Mutations in a helical minibinder against a Rhodopirellula MIP18 family-like protein

The target is a MIP18 family-like domain-containing protein from Rhodopirellula, possibly represented here by a single domain. Its sequence is: MALAEDKVREALKEVIDPELYVNIVDLGLVYVVQVGEEKEDGRHDVNVEMTMTSPMCPAGPQLVAGTKNAAESLEEVDTCDVKVVMEPAWTPDCMTDEARDHLGIF

The site consists mostly of loops, with a few helical residues. Facing it are two helices of a 75-residue minibinder, whose starting sequence is: SPSASSLSPRAKLELMEEYYYNKARLHYLIMRREARKAAGKKQGKKAAEEDEAAIKAGQRALIRTRLLMEKYLFQ

Structure prediction before any mutation:
């Protein structure tokens, strides 16, 4: 069963930043989604690299756990490994155009 | 736009106060919307639109003050 990166990203939209109440994908917190090769059982391992809106974000562990759980909720996913990276630093330019318009940031 | 150089100590304090006010207000608006939904009443279209507009305005205020804090307090 093939698994597209976009399907994983769509699943990650259920993860909501608890400060801004915007999903982590539209905020641009998800830098990399890498879908591994299909295993014999038809499932894939997934690697996610994500960041935080600030190095001081107290919700980091919550967001990491939520990201792992959201990705693993897909039938095609066996395990998801989530890595938090601080480079490049998040900026509002990371947001989707829709999210920036919603938040009034240009 | 915020000044590129610096803020006075008083202006920094005022920015921090504004940020925490915006954070508390946004949380309140979210909880109010969820409480209204949980009460089981169908909101009129106008009331629901007012909730979403207030939340959007609160999100805008919060992110703006957050970015100013990061620029001027945590460089």
């Amino acid at each position: 069963m093939a698994l597209a990166e976009d399907k994983v990203r769509e699943a990650l939209k259920e993860v909501i930043d608890p400060e801004l109440y915007v999903n982590i994908v539209d905020l641009g917190l998800v830098y990399v989604v890498q879908v591994g090769e299909e295993k014999e059982d038809g499932r894939h391992d997934v690697n996610v690299e994500m960041t935080m809106t600030s190095p001081m974000c107290p919700a980091g562990p919550q967001l990491v756990a939520g990201t792992k759980n959201a990705a693993e909720s897909l039938e095609e996913v066996d395990t998801c490994d989530v890595k938090v990276v601080m480079e490049p630093a998040w900026t509002p330019d990371c947001m989707t155009d829709e999210a920036r318009d919603h938040l009034g940031i240009f | 736009s915020p000044s590129a150089s610096s803020l006075s100590p008083r202006a920094k304090l005022e920015l921090m106060e504004e940020y925490y006010y915006n954070k508390a207000r946004l949380h309140y608006l979210i909880m109010r919307r969820e409480a209204r939904k949980a009460a089981g009443k169908k909101q009129g279209k106008k009331a629901a639109e007012e909730d979403e507009a207030a939340i959007k305005a609160g999100q805008r205020a919060l992110i703006r003050t957050r970015l100013l804090m990061e620029k001027y307090l945590f460089q």

On the binder's first helix, Y19 hydrogen-bonds to target E19, H27 hydrogen-bonds to target Y21, L26 rests against target L20 and Y21, and I30 also meets that tyrosine. On the second, Q59 hydrogen-bonds to the backbone of target L20 and Y21, while K56, L62, I63 and L67 add packing. All complexes are modeled, so every contact and binding outcome is a prediction rather than a measurement.

The first mutant, H27M+I30W+R60L, is predicted to bind more weakly than the starting design. It alters two partners of target Y21 and an arginine that grazes target L103 and G104. No reliable pose emerges, though methionine's inability to replace the histidine's hydrogen bond may contribute.

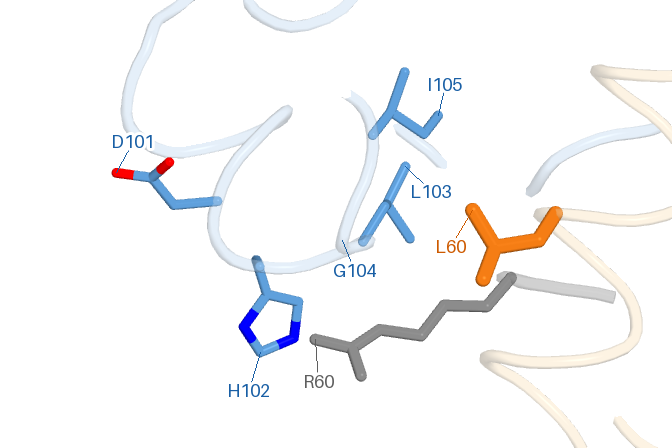
Binder R60L beside target D101 to I105, with the old side chain gray, the new one orange and target residues blue. These views use one predicted model apiece and draw its polar contacts as dashes; a bond that most other predictions lack is treated as absent in the text.

With Y19F+R60D+R66G, predicted affinity falls sharply, and the binder's placement becomes uncertain. Phenylalanine lacks the hydroxyl for bonding to target E19. Two arginines at the edge of the interface also go, and glycine may loosen the second helix.

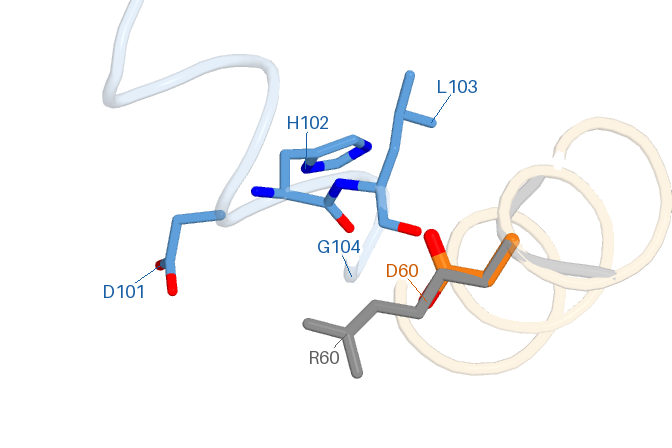
R60D near target D101 to G104, with the mutant overlaid on the earlier pose.

Q59Y alone makes the binder far less likely to bind, by the model. Glutamine bonds to the backbone of target L20 and Y21 while lying against target L103. The mutant has no dependable pose, suggesting that a rigid aromatic ring cannot reproduce this fit.

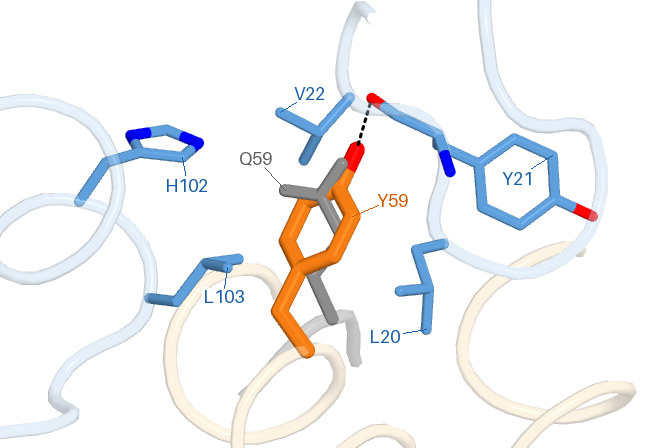
Q59Y among target L20, Y21, V22, H102 and L103.

Y19H+I30R+E70I is predicted to bind much more weakly, and finds no convincing placement. Histidine may be too short to reach target E19, and arginine puts a charge where isoleucine covers target Y21. The original E70 only brushes target T53.

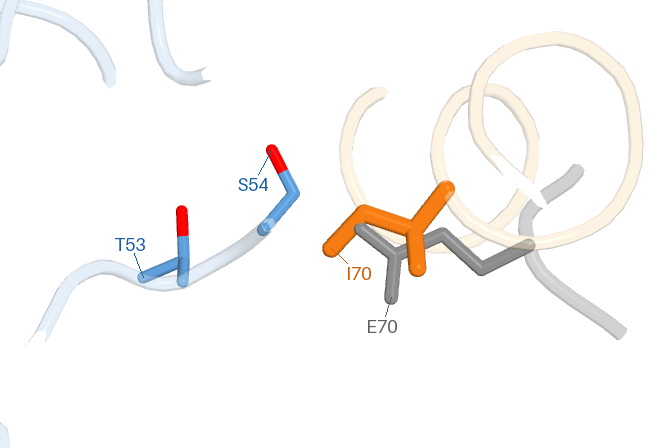
E70I beside target T53 and S54.

Predicted affinity drops steeply for L62Y+I63F+E70L. Binder L62 and I63 both meet target L20, and I63 also reaches target I105. Aromatic replacements might crowd this nonpolar patch, but there is no trustworthy pose to confirm that or exclude an effect of E70L.

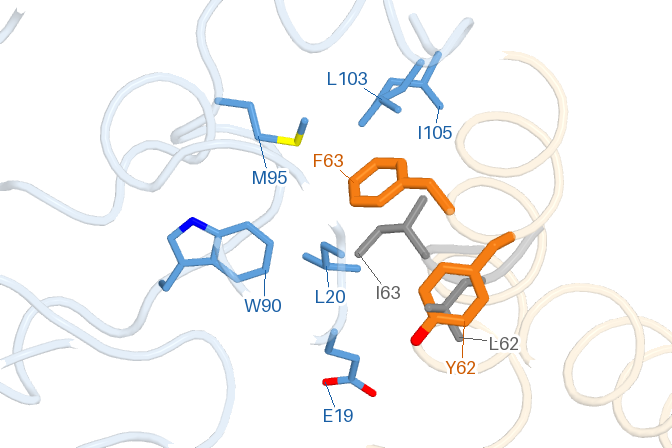
L62Y and I63F with target E19, L20, W90, M95, L103 and I105.

Q59N leaves the binder much less likely to bind, by the model, and without a settled pose. Asparagine keeps the amide but is one carbon shorter, so bonding to the backbone of target L20 and Y21 probably depends on reach as well as chemistry.

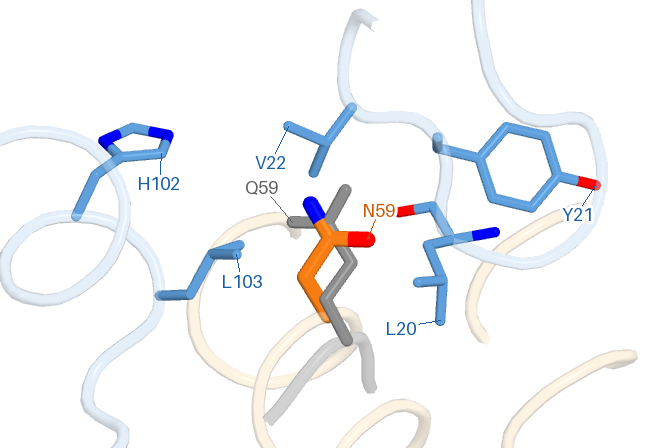
Q59N among target L20, Y21, V22, H102 and L103.

I30V is predicted to bind more tightly than the starting design and is carried forward. Valine, like isoleucine, is branched and nonpolar, and it sits against the same target Y21. The contacts do not explain the gain.

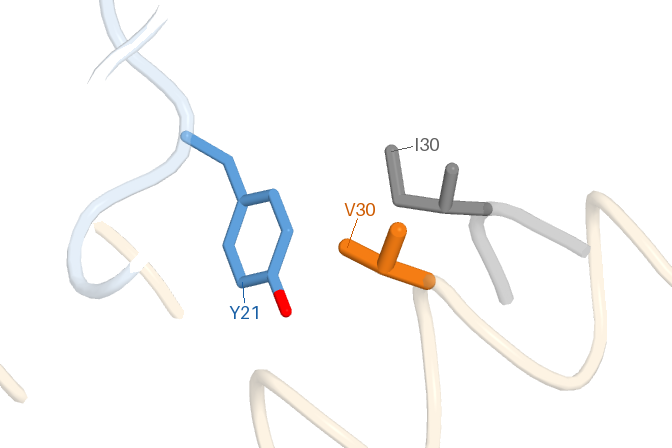
I30V next to target Y21.

When A47M+R66I is added, predicted affinity rises, and both mutations are kept. In the I30V design, R66 bonds to the backbone of target T53 and lies against target W90 and P92. Isoleucine instead nestles against target T53 and W90, whose methyl group and ring plausibly suit a compact hydrophobe. Position 47 has no lasting target contact before or after, though it could act indirectly. Elsewhere, binder Y20 gains contact with target M56, Q59 loses its bond to target Y21, and R60 leaves target G104.

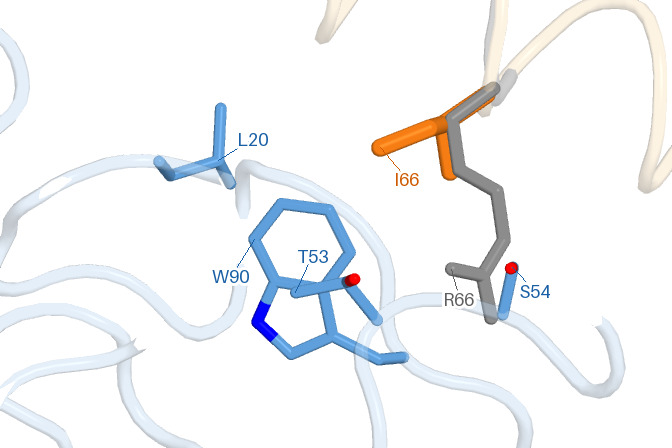
R66I near target L20, T53, S54 and W90, with the old binder overlaid on the new pose.

V30K+Q59L+L67Y is predicted to bind far more weakly than the best design so far, and cannot be placed reliably. Leucine cannot make glutamine's bond to the backbone of target L20. Lysine and tyrosine also replace aliphatic side chains that touch target Y21 and P92, respectively.

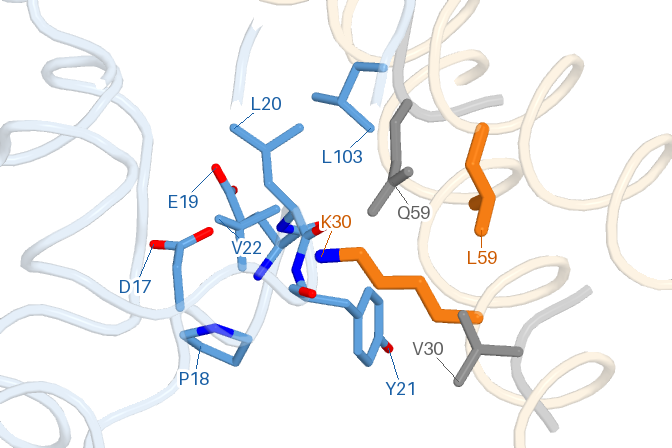
V30K and Q59L near target D17 to V22 and L103, with the mutant overlaid on the earlier pose.

M16V+M31Q+E70H is more likely to bind, by the model, and becomes the best design so far. Whereas E70 leans on target A89, histidine hydrogen-bonds to the backbone of target T53 and W90. Valine retains little of methionine's contact with target M56, and position 31 stays off the interface. The new bonds are a plausible cause, but the three mutations are not separated here.

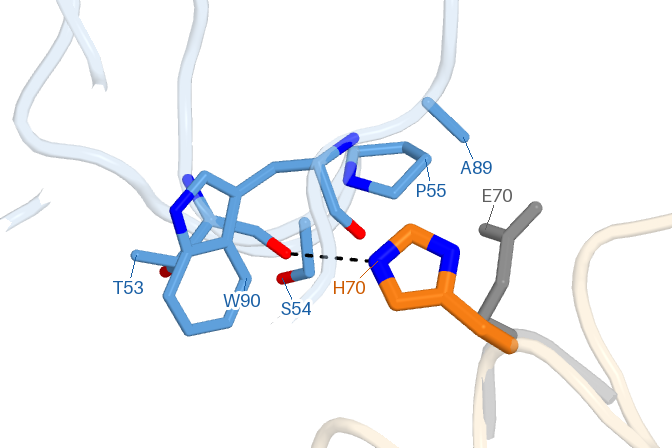
E70H with target T53, S54, P55, A89 and W90.

For Y19R+L26Q+I66T, predicted affinity falls a long way, and no credible pose remains. Y19 engages target E19 and M56, L26 covers target L20 and Y21, and I66 meets target T53 and W90. All three replacements are more polar, which probably erodes hydrophobic packing.

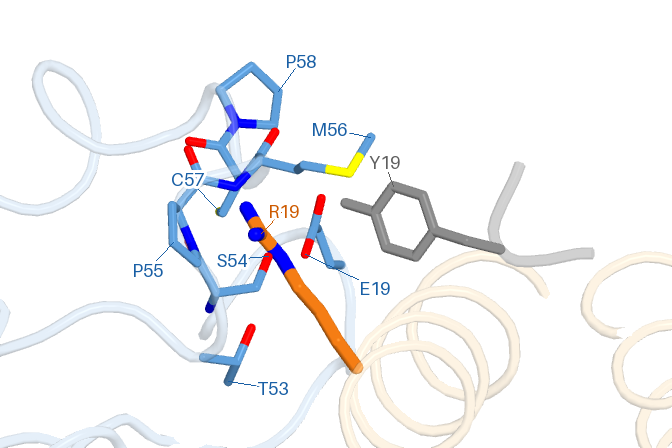
Y19R near target E19 and T53 to P58, with the mutant overlaid on the earlier pose.

V16M+H70P is predicted to bind much more weakly. Methionine regains target M56, but proline loses the bonds to target T53 and W90 and makes no stable contact. Binder I66 also parts from target T53, and M69 from target M56. Proline, which disrupts helices, is the likelier cause, since earlier designs accommodate M16.

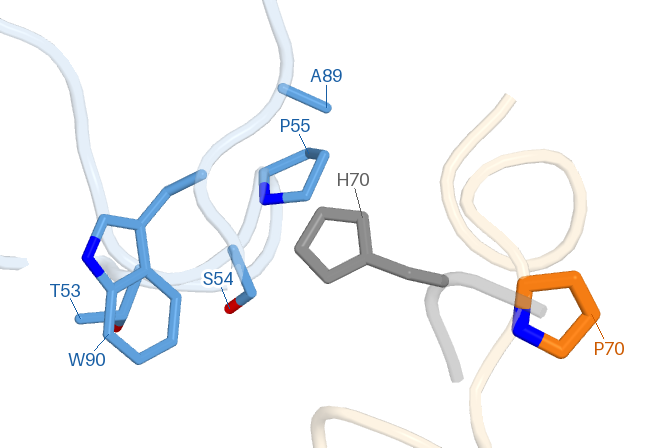
H70P with target T53, S54, P55, A89 and W90.

The model rates Y19L+H27Y+R60N far less likely to bind and gives it no firm placement. Each mutation replaces a hydrogen-bonding residue: Y19 bonds to target E19, H27 to target Y21, and R60, in the best design so far, to the backbone of target L103. Their individual costs are unresolved.

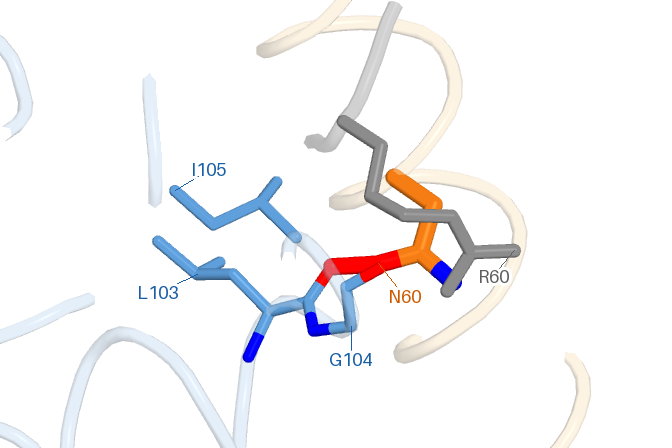
R60N beside target L103, G104 and I105.

Q59S+H70A brings a large fall in predicted affinity and leaves the pose undefined. Serine is probably too short to reach the backbone of target L20, and alanine's methyl group cannot bond to target T53 or W90.

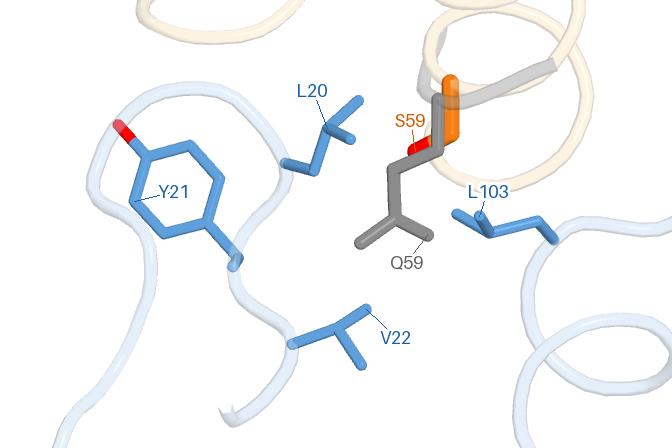
Q59S among target L20, Y21, V22 and L103.

H70F by itself is predicted to bind far more weakly. Phenylalanine trades the backbone bonds to target T53 and W90 for packing against target S54, P55, M86 and A89. Binder I63 moves from target M95 to W90, I66 loses that tryptophan, and L67 picks up target T91. Nonpolar contact apparently cannot replace the bonds made by histidine's ring nitrogens.

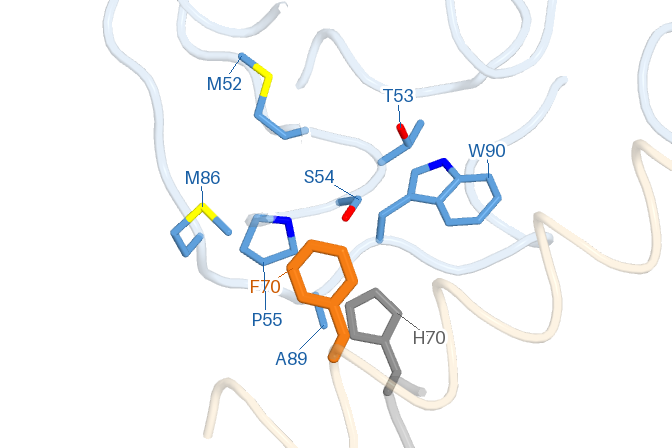
H70F with target M52 to P55, M86, A89 and W90.

With K56T, predicted affinity falls heavily. Lysine's long chain lies along target H102 and L103, whereas threonine holds no steady contact, and the binder shifts. I63 gains target V22 and L103, and R64 gains target I105, but the first helix suffers: Y19 loses its bond to target E19, K23 its packing there, and Y20 its contact with target M56. K56 may therefore help position both helices.

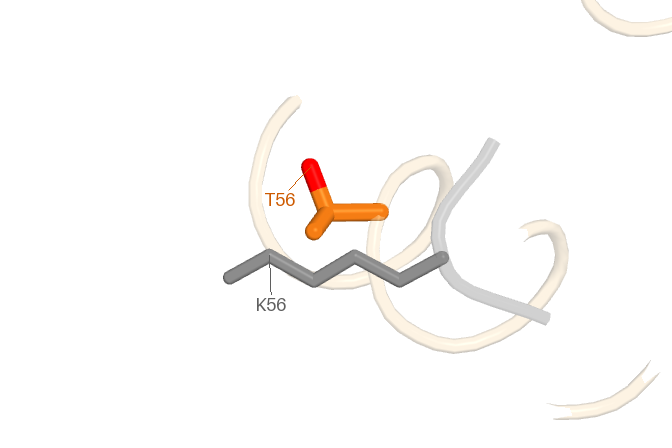
K56T, with the old binder overlaid on the new pose and no target residue near enough to draw.

The best design overall carries M16V+I30V+M31Q+A47M+R66I+E70H. Its interface is modeled with confidence, and it is predicted to bind far more tightly than the start. Its sequence is: SPSASSLSPRAKLELVEEYYYNKARLHYLVQRREARKAAGKKQGKKMAEEDEAAIKAGQRALIRTILLMHKYLFQ

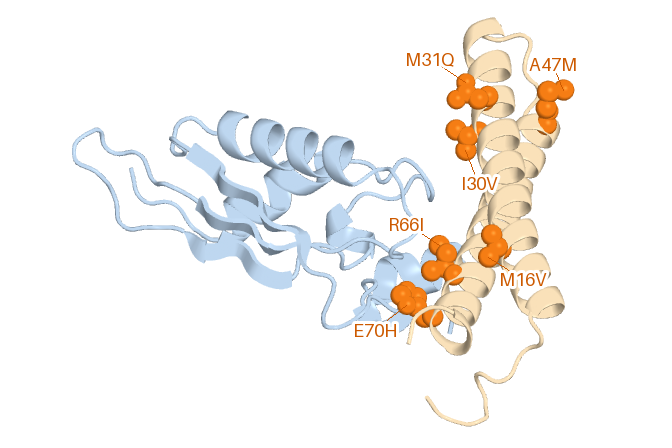
The whole final complex, with the target pale blue, the binder pale orange and side chains that differ from the start as orange spheres.

The predictions favor a binder that hydrogen-bonds to the target's loop backbone with side chains of the proper reach. Single mutations give the clearest support: glutamine at 59 for target L20, histidine at 70 for target T53 and W90, and, for packing, a long lysine at 56 against target H102 and L103 and a small valine at 30 against target Y21. Evidence from combined mutations is less direct. It favors keeping the hydrogen bonds of Y19, H27 and R60, aliphatic residues at 26, 62 and 63 around target L20, and isoleucine at 66 beside target W90. In the final model, binder K23 also forms a salt bridge with target E19, while Y19, Y20, M69 and F74 gather around target M56. The predictions disfavor shorter or aromatic residues at 59, phenylalanine and probably proline at 70, threonine at 56 and, more tentatively, polar or bulky replacements for the aliphatic contacts.